User: The target is an oxidoreductase from Eggerthellaceae, and the binder is a nanobody.

Target sequence: MDMTKAFLINYDDCFGCHACEVACQMLHDLPVGQYGIKVECVGPWEYGTKKWQYDFVPVYTAQCTQCPERTSAGLLPSCVQHCEAQCLRYGDVDDLAAELDGQQKLILQVPPKPCSGAIA

Starting nanobody: QVQLVESGGGLVQAGGSLRLSCAVSGRTSSIAQMGWFRQAPGKEREFVAGIIWRSGRSYVADSAKGRFTISRDNAKNSVYLQMDSLKPEDTALYYCAASPYYYDLKYLRPSLMDYWGQGTQVTVSS

Predicted structure:
Amino acid sequence: MDMTKAFLINYDDCFGCHACEVACQMLHDLPVGQYGIKVECVGPWEYGTKKWQYDFVPVYTAQCTQCPERTSAGLLPSCVQHCEAQCLRYGDVDDLAAELDGQQKLILQVPPKPCSGAIA
Amino acid sequence: QVQLVESGGGLVQAGGSLRLSCAVSGRTSSIAQMGWFRQAPGKEREFVAGIIWRSGRSYVADSAKGRFTISRDNAKNSVYLQMDSLKPEDTALYYCAASPYYYDLKYLRPSLMDYWGQGTQVTVSS
Repeated sequence: MDMTKAFLINYDDCFGCHACEVACQMLHDLPVGQYGIKVECVGPWEYGTKKWQYDFVPVYTAQCTQCPERTSAGLLPSCVQHCEAQCLRYGDVDDLAAELDGQQKLILQVPPKPCSGAIA
Repeated sequence: QVQLVESGGGLVQAGGSLRLSCAVSGRTSSIAQMGWFRQAPGKEREFVAGIIWRSGRSYVADSAKGRFTISRDNAKNSVYLQMDSLKPEDTALYYCAASPYYYDLKYLRPSLMDYWGQGTQVTVSS
């Protein structure tokens, strides 16, 4: 029985290079302005004395297919392969969930299921 | 980074047992999964067994299924390969390896692993 797949996003480490966005766009021929993964800047703003919110947070969208052309061959999704900060992991949701410890800036995201076969 | 040191190899007669150990040090939080591989003389390195570092979910290659068991003890930062019912064809240099990424354990191969130990020799005499 195959487990639900998910992405684990460690945004402690993300520095906003956007390589994951471009890798996804190039593999899937997405037009400019469309994203399977989008890096969002949350901040900057000050919320207390010497306390700042300022993070780059990758987020998966409904356009993410989970790269079946790569993963069926045992390769990593393009965004994971090309993340220089190594802030993305992909795998079975239960395996990834075991990494959640409440100490790191982690997001576990099960992306929307890809649209099933469309009739042209 | 991550360092891996294998131990427990040696000479054993066919039908015997050995337990290999792999001590893991360094930044162990970066490890997603680990595996045992082996290389017999004149052959390419091949997958033996793999394990998810945190959960312990594992897979053993068909050539060793039912005879070998992989396990881990995260408190001791160690992974083990229990080898029972050893055959002469199990003679090889056995390597411990680690990856920071999750691959399908059923299809692990050497090219997917980032960190390697030096290997420990297992020799099974007839």

Numbering runs sequentially along each chain, without an antibody scheme. Where is the site?

Advisor: It spans the target's strand from Leu88 to Asp92, helical residues Val80, Asp95, Leu96, Ala98 and Glu99, and loop residues Gly74, Leu76 and Gln86. All structures and binding changes here are computed, not measured. Each mutant carries nanobody substitutions and is compared with the reference, the best design so far.

User: Do tyrosine 102 to glutamine and arginine 109 to glutamate improve binding?

Advisor: No, predicted binding is far worse, with no reliable pose. In the reference, CDR3's Tyr102 rests against target Arg89, Asp95, Leu96 and Glu99, hydrogen-bonding to Glu99. Glutamine probably cannot replace that broad ring, though the charge reversal at peripheral Arg109 may contribute.

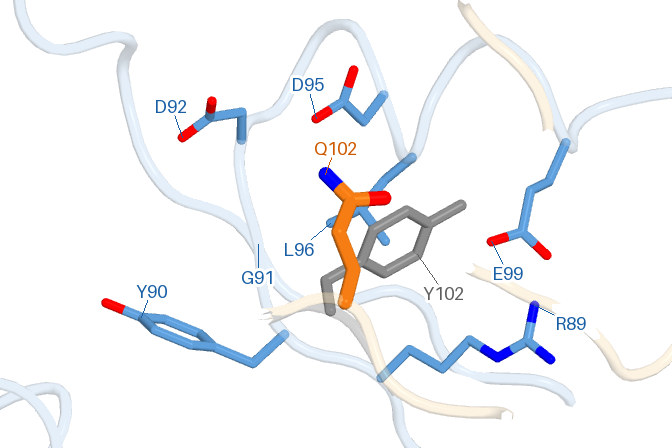
Tyrosine 102 (gray) to glutamine (orange), overlaid on the earlier pose, with target residues including Arg89, Asp95, Leu96 and Glu99 in blue. Throughout, dashed lines are the polar contacts of just the one model drawn; the text goes by what most predictions agree on, which may be fewer bonds.

User: Which way do alanine 32 to glutamate and tyrosine 103 to valine push binding?

Advisor: Sharply downward in the prediction, leaving no dependable pose. CDR1's Ala32 grazes target Arg89, and Tyr103 lies against target Leu76. Valine may be too short to reach that leucine, or glutamate may fit poorly.

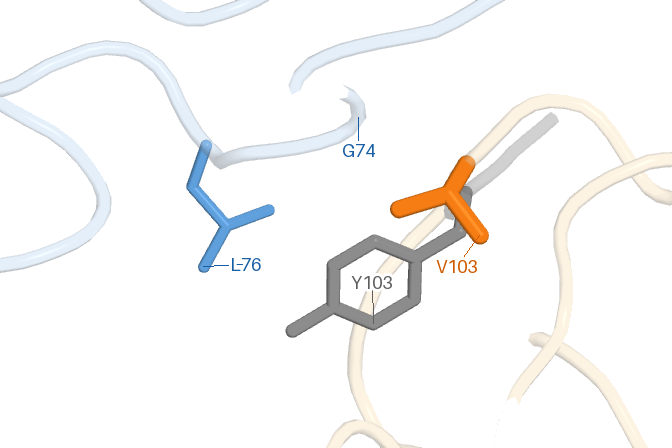
Tyrosine 103 to valine, overlaid on the earlier pose, near target Gly74 and Leu76.

User: Do serine 30 to proline and tyrosine 103 to asparagine disrupt association?

Advisor: Yes, predicted association suffers badly, and the pose is uncertain. Proline could distort the Ser30 backbone, which hydrogen-bonds to target Arg89, while polar asparagine seems a poor partner for target Leu76.

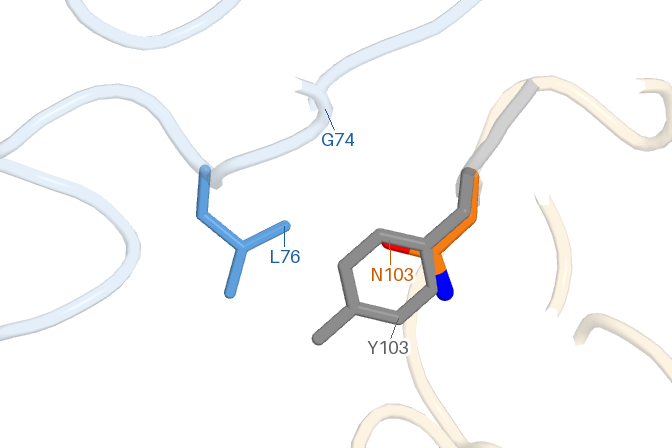
Tyrosine 103 to asparagine, overlaid on the earlier pose, beside target Gly74 and Leu76.

User: What's the verdict on isoleucine 31 to valine with leucine 112 to tyrosine?

Advisor: Favourable: predicted binding improves, and this becomes the reference. Before and after, position 31 only brushes target Arg89, and 112 target Gly74. Elsewhere, nanobody Arg27 gains a salt bridge to target Asp13, a possible indirect benefit.

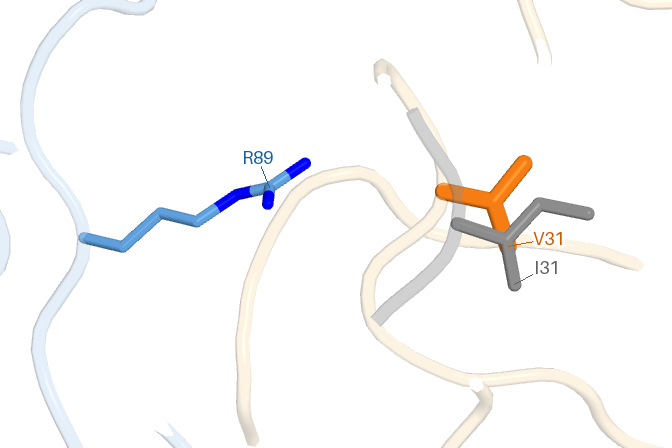
Isoleucine 31 to valine, beside target Arg89.

User: Would isoleucine 52 to serine and proline 100 to leucine change binding?

Advisor: Yes, it is predicted to be much weaker, with no trustworthy pose. CDR2's Ile52 sits against target Asp95, and Pro100's backbone hydrogen-bonds to target Arg89. Serine offers less packing surface, and leucine may alter the loop's shape.

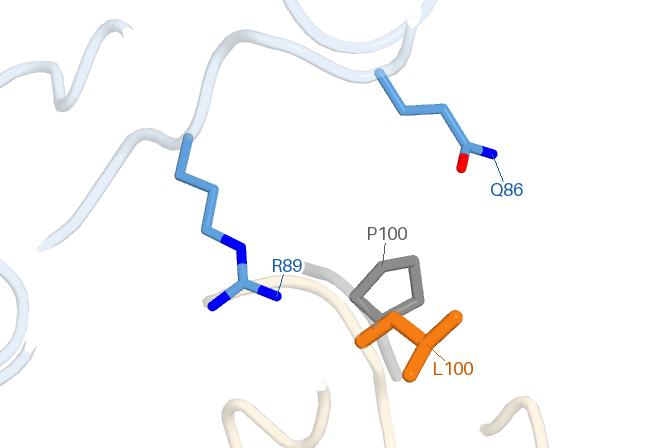
Proline 100 to leucine, with target Gln86 and Arg89.

User: True or false: arginine 54 to serine with tyrosine 107 to lysine costs binding.

Advisor: False; it gains predicted binding and becomes the reference. Ser54 keeps arginine's contacts with target Ala98 and Glu99 and adds a hydrogen bond to target Asp95's backbone, which may help. Nanobody Ser55 now packs against Asp95, while Tyr102 stops doing so. Neither residue at 107 touches the target consistently.

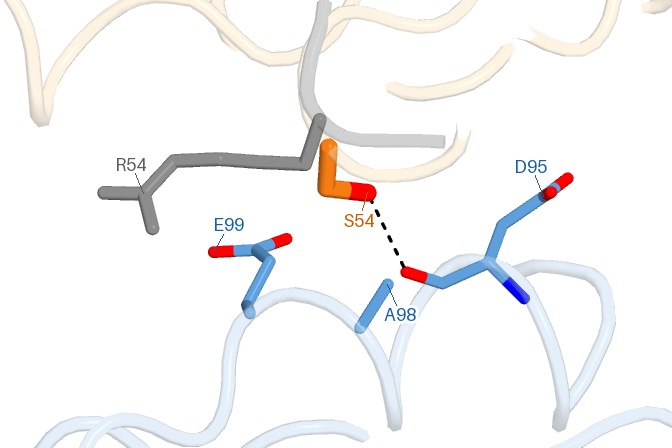
Arginine 54 to serine, with target Asp95, Ala98 and Glu99.

User: Do tyrosine 103 to glutamate and tyrosine 112 to phenylalanine strengthen binding?

Advisor: No, modelled binding is far worse. Glu103 gives up the packing on target Leu76 and merely skims target Gly74, while Phe112 shifts from grazing Gly74 to grazing Leu76. Replacing a ring with a charge beside leucine is the likelier cause.

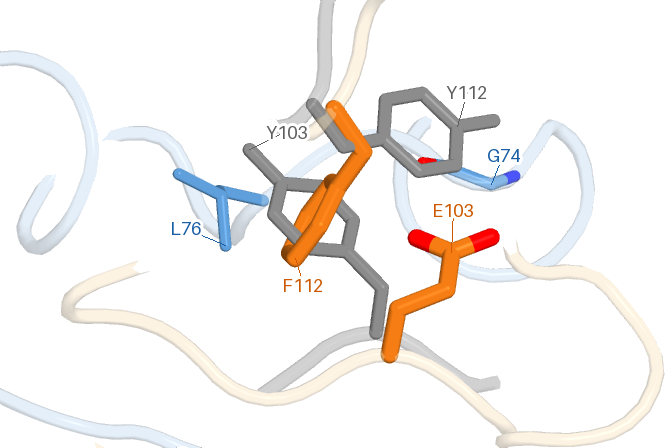
Tyrosine 103 to glutamate and tyrosine 112 to phenylalanine, near target Gly74 and Leu76.

User: In which direction do arginine 27 to lysine and isoleucine 52 to phenylalanine move binding?

Advisor: Upward, by prediction, making this the reference. Phe52 meets target Asp95 as isoleucine does, and nanobody Tyr102 gains packing against target Asp95 and Glu99. That snugger fit may outweigh losing position 27's salt bridge and Ser54's hydrogen bond.

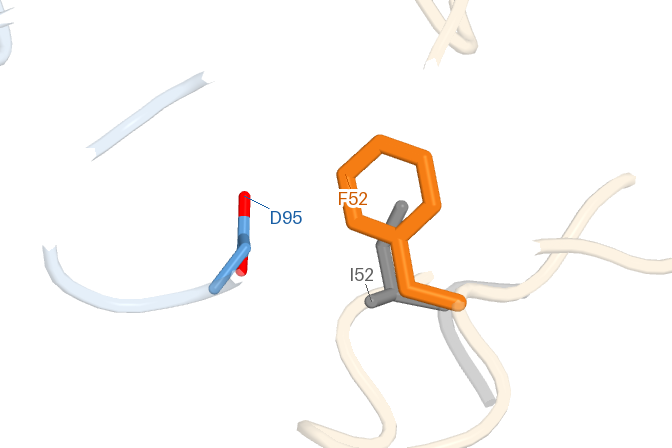
Isoleucine 52 to phenylalanine, beside target Asp95.

User: Is association disrupted by tyrosine 103 to methionine with tyrosine 112 to asparagine?

Advisor: Yes, severely in the model, with no settled pose. Position 112 only brushes target Gly74 in the reference, so suspicion falls on 103. Methionine is hydrophobic, but target Leu76 may need a flat ring against it.

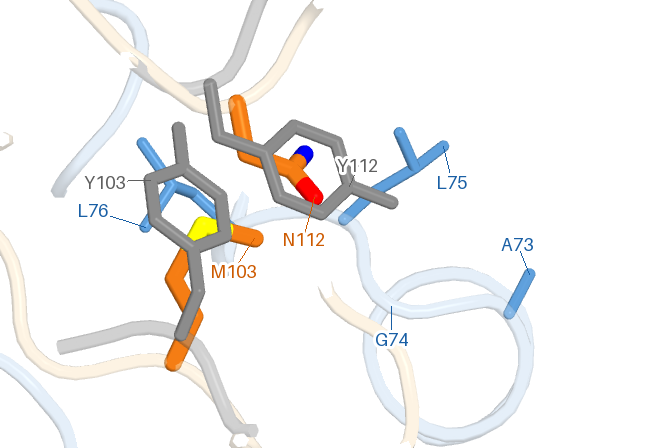
Tyrosine 103 to methionine and tyrosine 112 to asparagine, by target residues Ala73 to Leu76.

User: What's the verdict on phenylalanine 52 to glycine with tyrosine 101 to tryptophan?

Advisor: Very unfavourable for predicted binding, and no credible pose emerges. Glycine has no side chain to cover target Asp95. Tyr101 nestles against target Leu76 and Val80 and hydrogen-bonds to Gln86; tryptophan is bulkier and lacks the hydroxyl. Either change could be responsible.

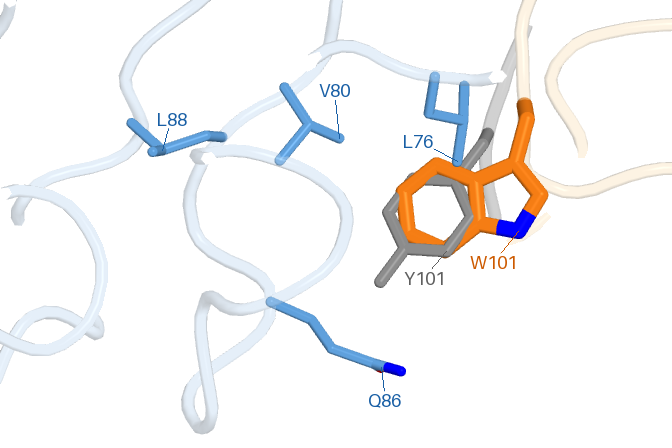
Tyrosine 101 to tryptophan, among target Leu76, Val80, Gln86 and Leu88.

User: Would serine 54 to arginine and serine 55 to alanine make a difference?

Advisor: Essentially none is predicted, so the reference stays. Arg54 touches target Ala98 and Glu99 just as serine does. Ala55 loses the hydrogen bond to target Asp95 but keeps the packing, suggesting that bond is dispensable.

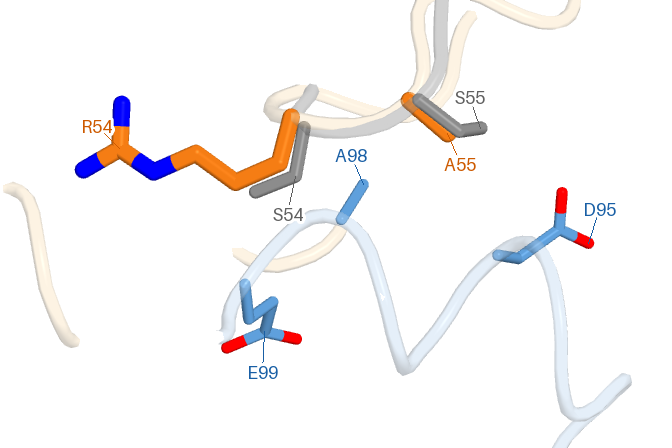
Serine 54 to arginine and serine 55 to alanine, with target Asp95, Ala98 and Glu99.

User: True or false: phenylalanine 52 to tyrosine with tyrosine 102 to alanine sacrifices binding.

Advisor: True, the predicted loss is large, and the pose is unreliable. Alanine presumably leaves a gap where Tyr102 spans the target's strand and helix, though the added hydroxyl at 52 might also crowd target Asp95.

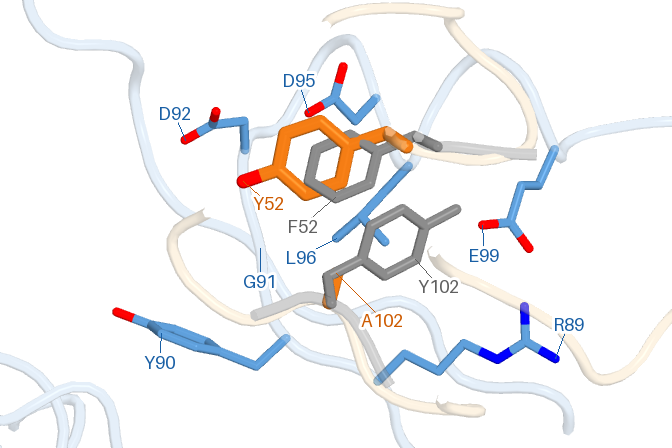
Tyrosine 102 to alanine and phenylalanine 52 to tyrosine, with target Arg89, Asp95, Leu96 and Glu99.

User: Do valine 31 to isoleucine and tyrosine 112 to leucine help binding?

Advisor: No, computed binding stays about the same, and the reference stands. Ile31 still grazes target Arg89, Leu112 has no lasting contact, and Tyr102 loses its packing on target Asp95. This undoes an earlier favourable pair at no clear cost, which the contacts don't explain.

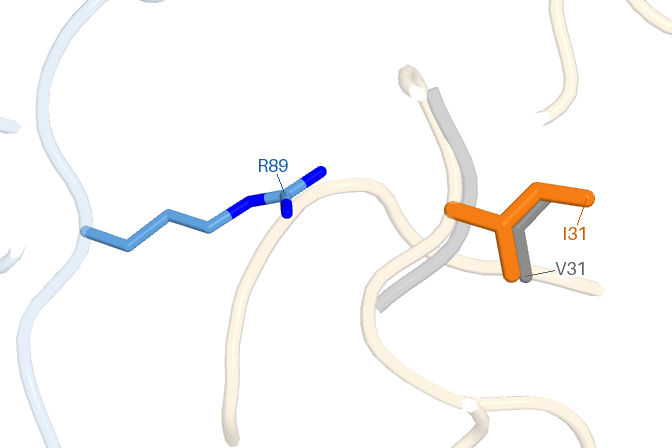
Valine 31 to isoleucine, next to target Arg89.

User: Which way does binding go with phenylalanine 52 to arginine and arginine 57 to asparagine?

Advisor: Steeply downward, the model predicts. Arg52 keeps the packing on target Asp95 and adds a salt bridge. But Asn57 trades salt bridges with target Asp92 and Asp95 for a hydrogen bond to Asp95. Positive charge seems better placed at 57, where it reaches both aspartates.

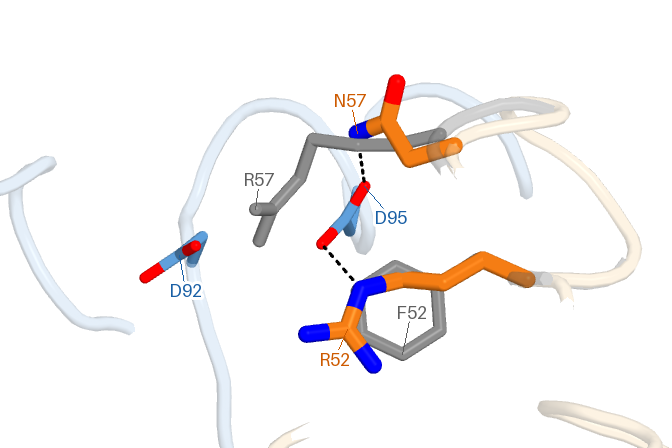
Phenylalanine 52 to arginine and arginine 57 to asparagine, facing target Asp92 and Asp95.

User: Do tyrosine 102 to alanine and tyrosine 112 to phenylalanine disrupt association?

Advisor: Yes, predicted association drops heavily, without a convincing pose. Position 112 loses only a hydroxyl at the interface's edge, so this again points to the missing ring at 102 and its hydrogen bond to target Glu99.

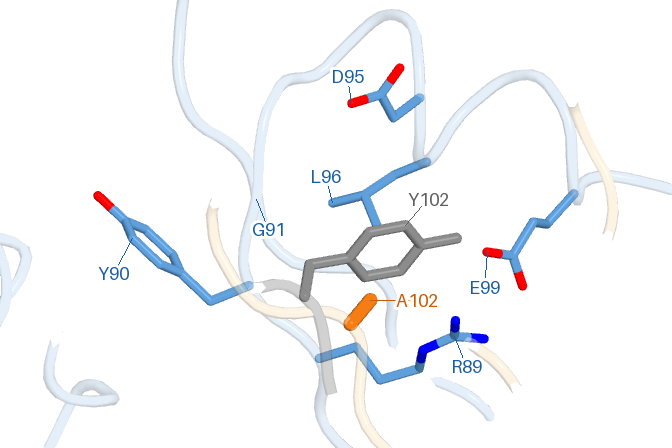
Tyrosine 102 to alanine, with target Arg89, Asp95, Leu96 and Glu99.

User: And the verdict on arginine 57 to glutamate with tyrosine 102 to histidine?

Advisor: Unfavourable, with far weaker predicted binding and a doubtful pose. Glutamate probably repels target Asp92 and Asp95, which arginine attracts. Histidine's smaller ring may also fail to fill Tyr102's place.

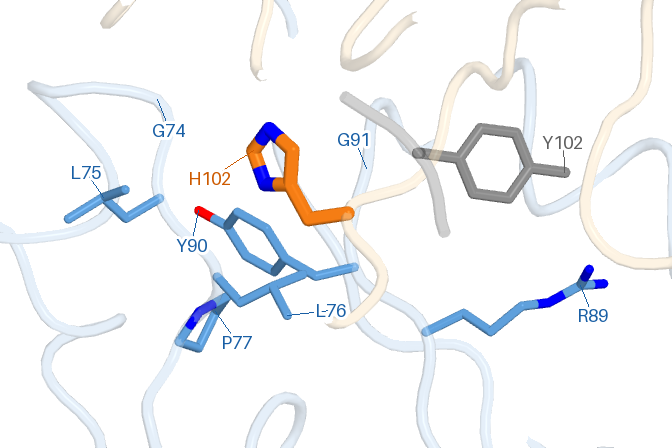
Tyrosine 102 to histidine, with target residues Gly74 to Pro77 and Arg89 to Gly91.

User: Would serine 54 to tyrosine and proline 100 to tyrosine alter binding?

Advisor: Hardly, by prediction, so the reference is kept. Tyr54 retains the contacts with target Ala98 and Glu99. Tyr100 preserves the backbone hydrogen bond to target Arg89, packs against Arg89 and Gln86, and hydrogen-bonds to Gln86's backbone. Tyr102 loses its packing on target Asp95, perhaps offsetting those additions.

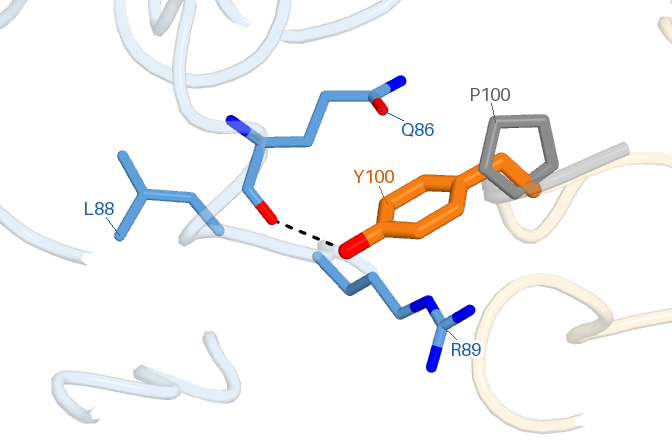
Proline 100 to tyrosine, with target Gln86, Leu88 and Arg89.

User: Which design is best overall?

Advisor: The one carrying Lys27, Val31, Phe52, Ser54, Lys107 and Tyr112. It is predicted to bind far better than the start, with a confidently modelled interface.

Final sequence: QVQLVESGGGLVQAGGSLRLSCAVSGKTSSVAQMGWFRQAPGKEREFVAGIFWSSGRSYVADSAKGRFTISRDNAKNSVYLQMDSLKPEDTALYYCAASPYYYDLKKLRPSYMDYWGQGTQVTVSS

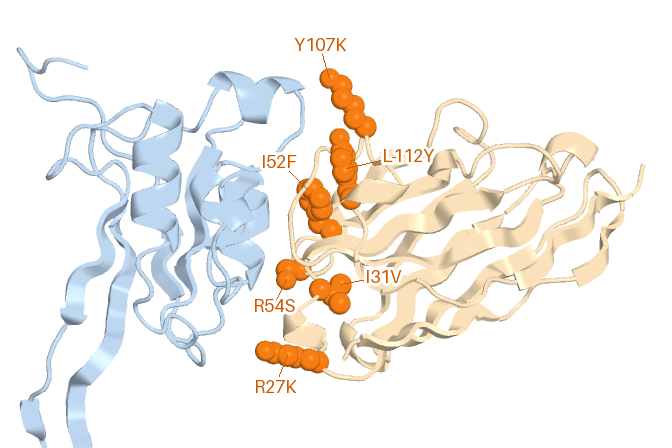
The final complex, target pale blue and nanobody pale orange, with side chains that differ from the start as orange spheres.

User: So what does this target want from a binder?

Advisor: The predictions favour three CDR3 tyrosines: Tyr101 against target Leu76, Val80 and Gln86, Tyr102 between target Arg89 and the Asp95 to Glu99 helix, and Tyr103 on target Leu76. In CDR2, they favour Arg57 bridging target Asp92 and Asp95, and a bulky hydrophobic residue, such as phenylalanine, at 52. Backbone hydrogen bonds from CDR1 and position 100 hold target Arg89.

Nanobody positions 31, 54, 55 and 112 appear more tolerant, and 100 accepts tyrosine. The predictions argue against removing the rings at 102 or 103, shrinking 52, or taking the positive charge from 57. Because substitutions come in pairs, each single-position preference remains an inference.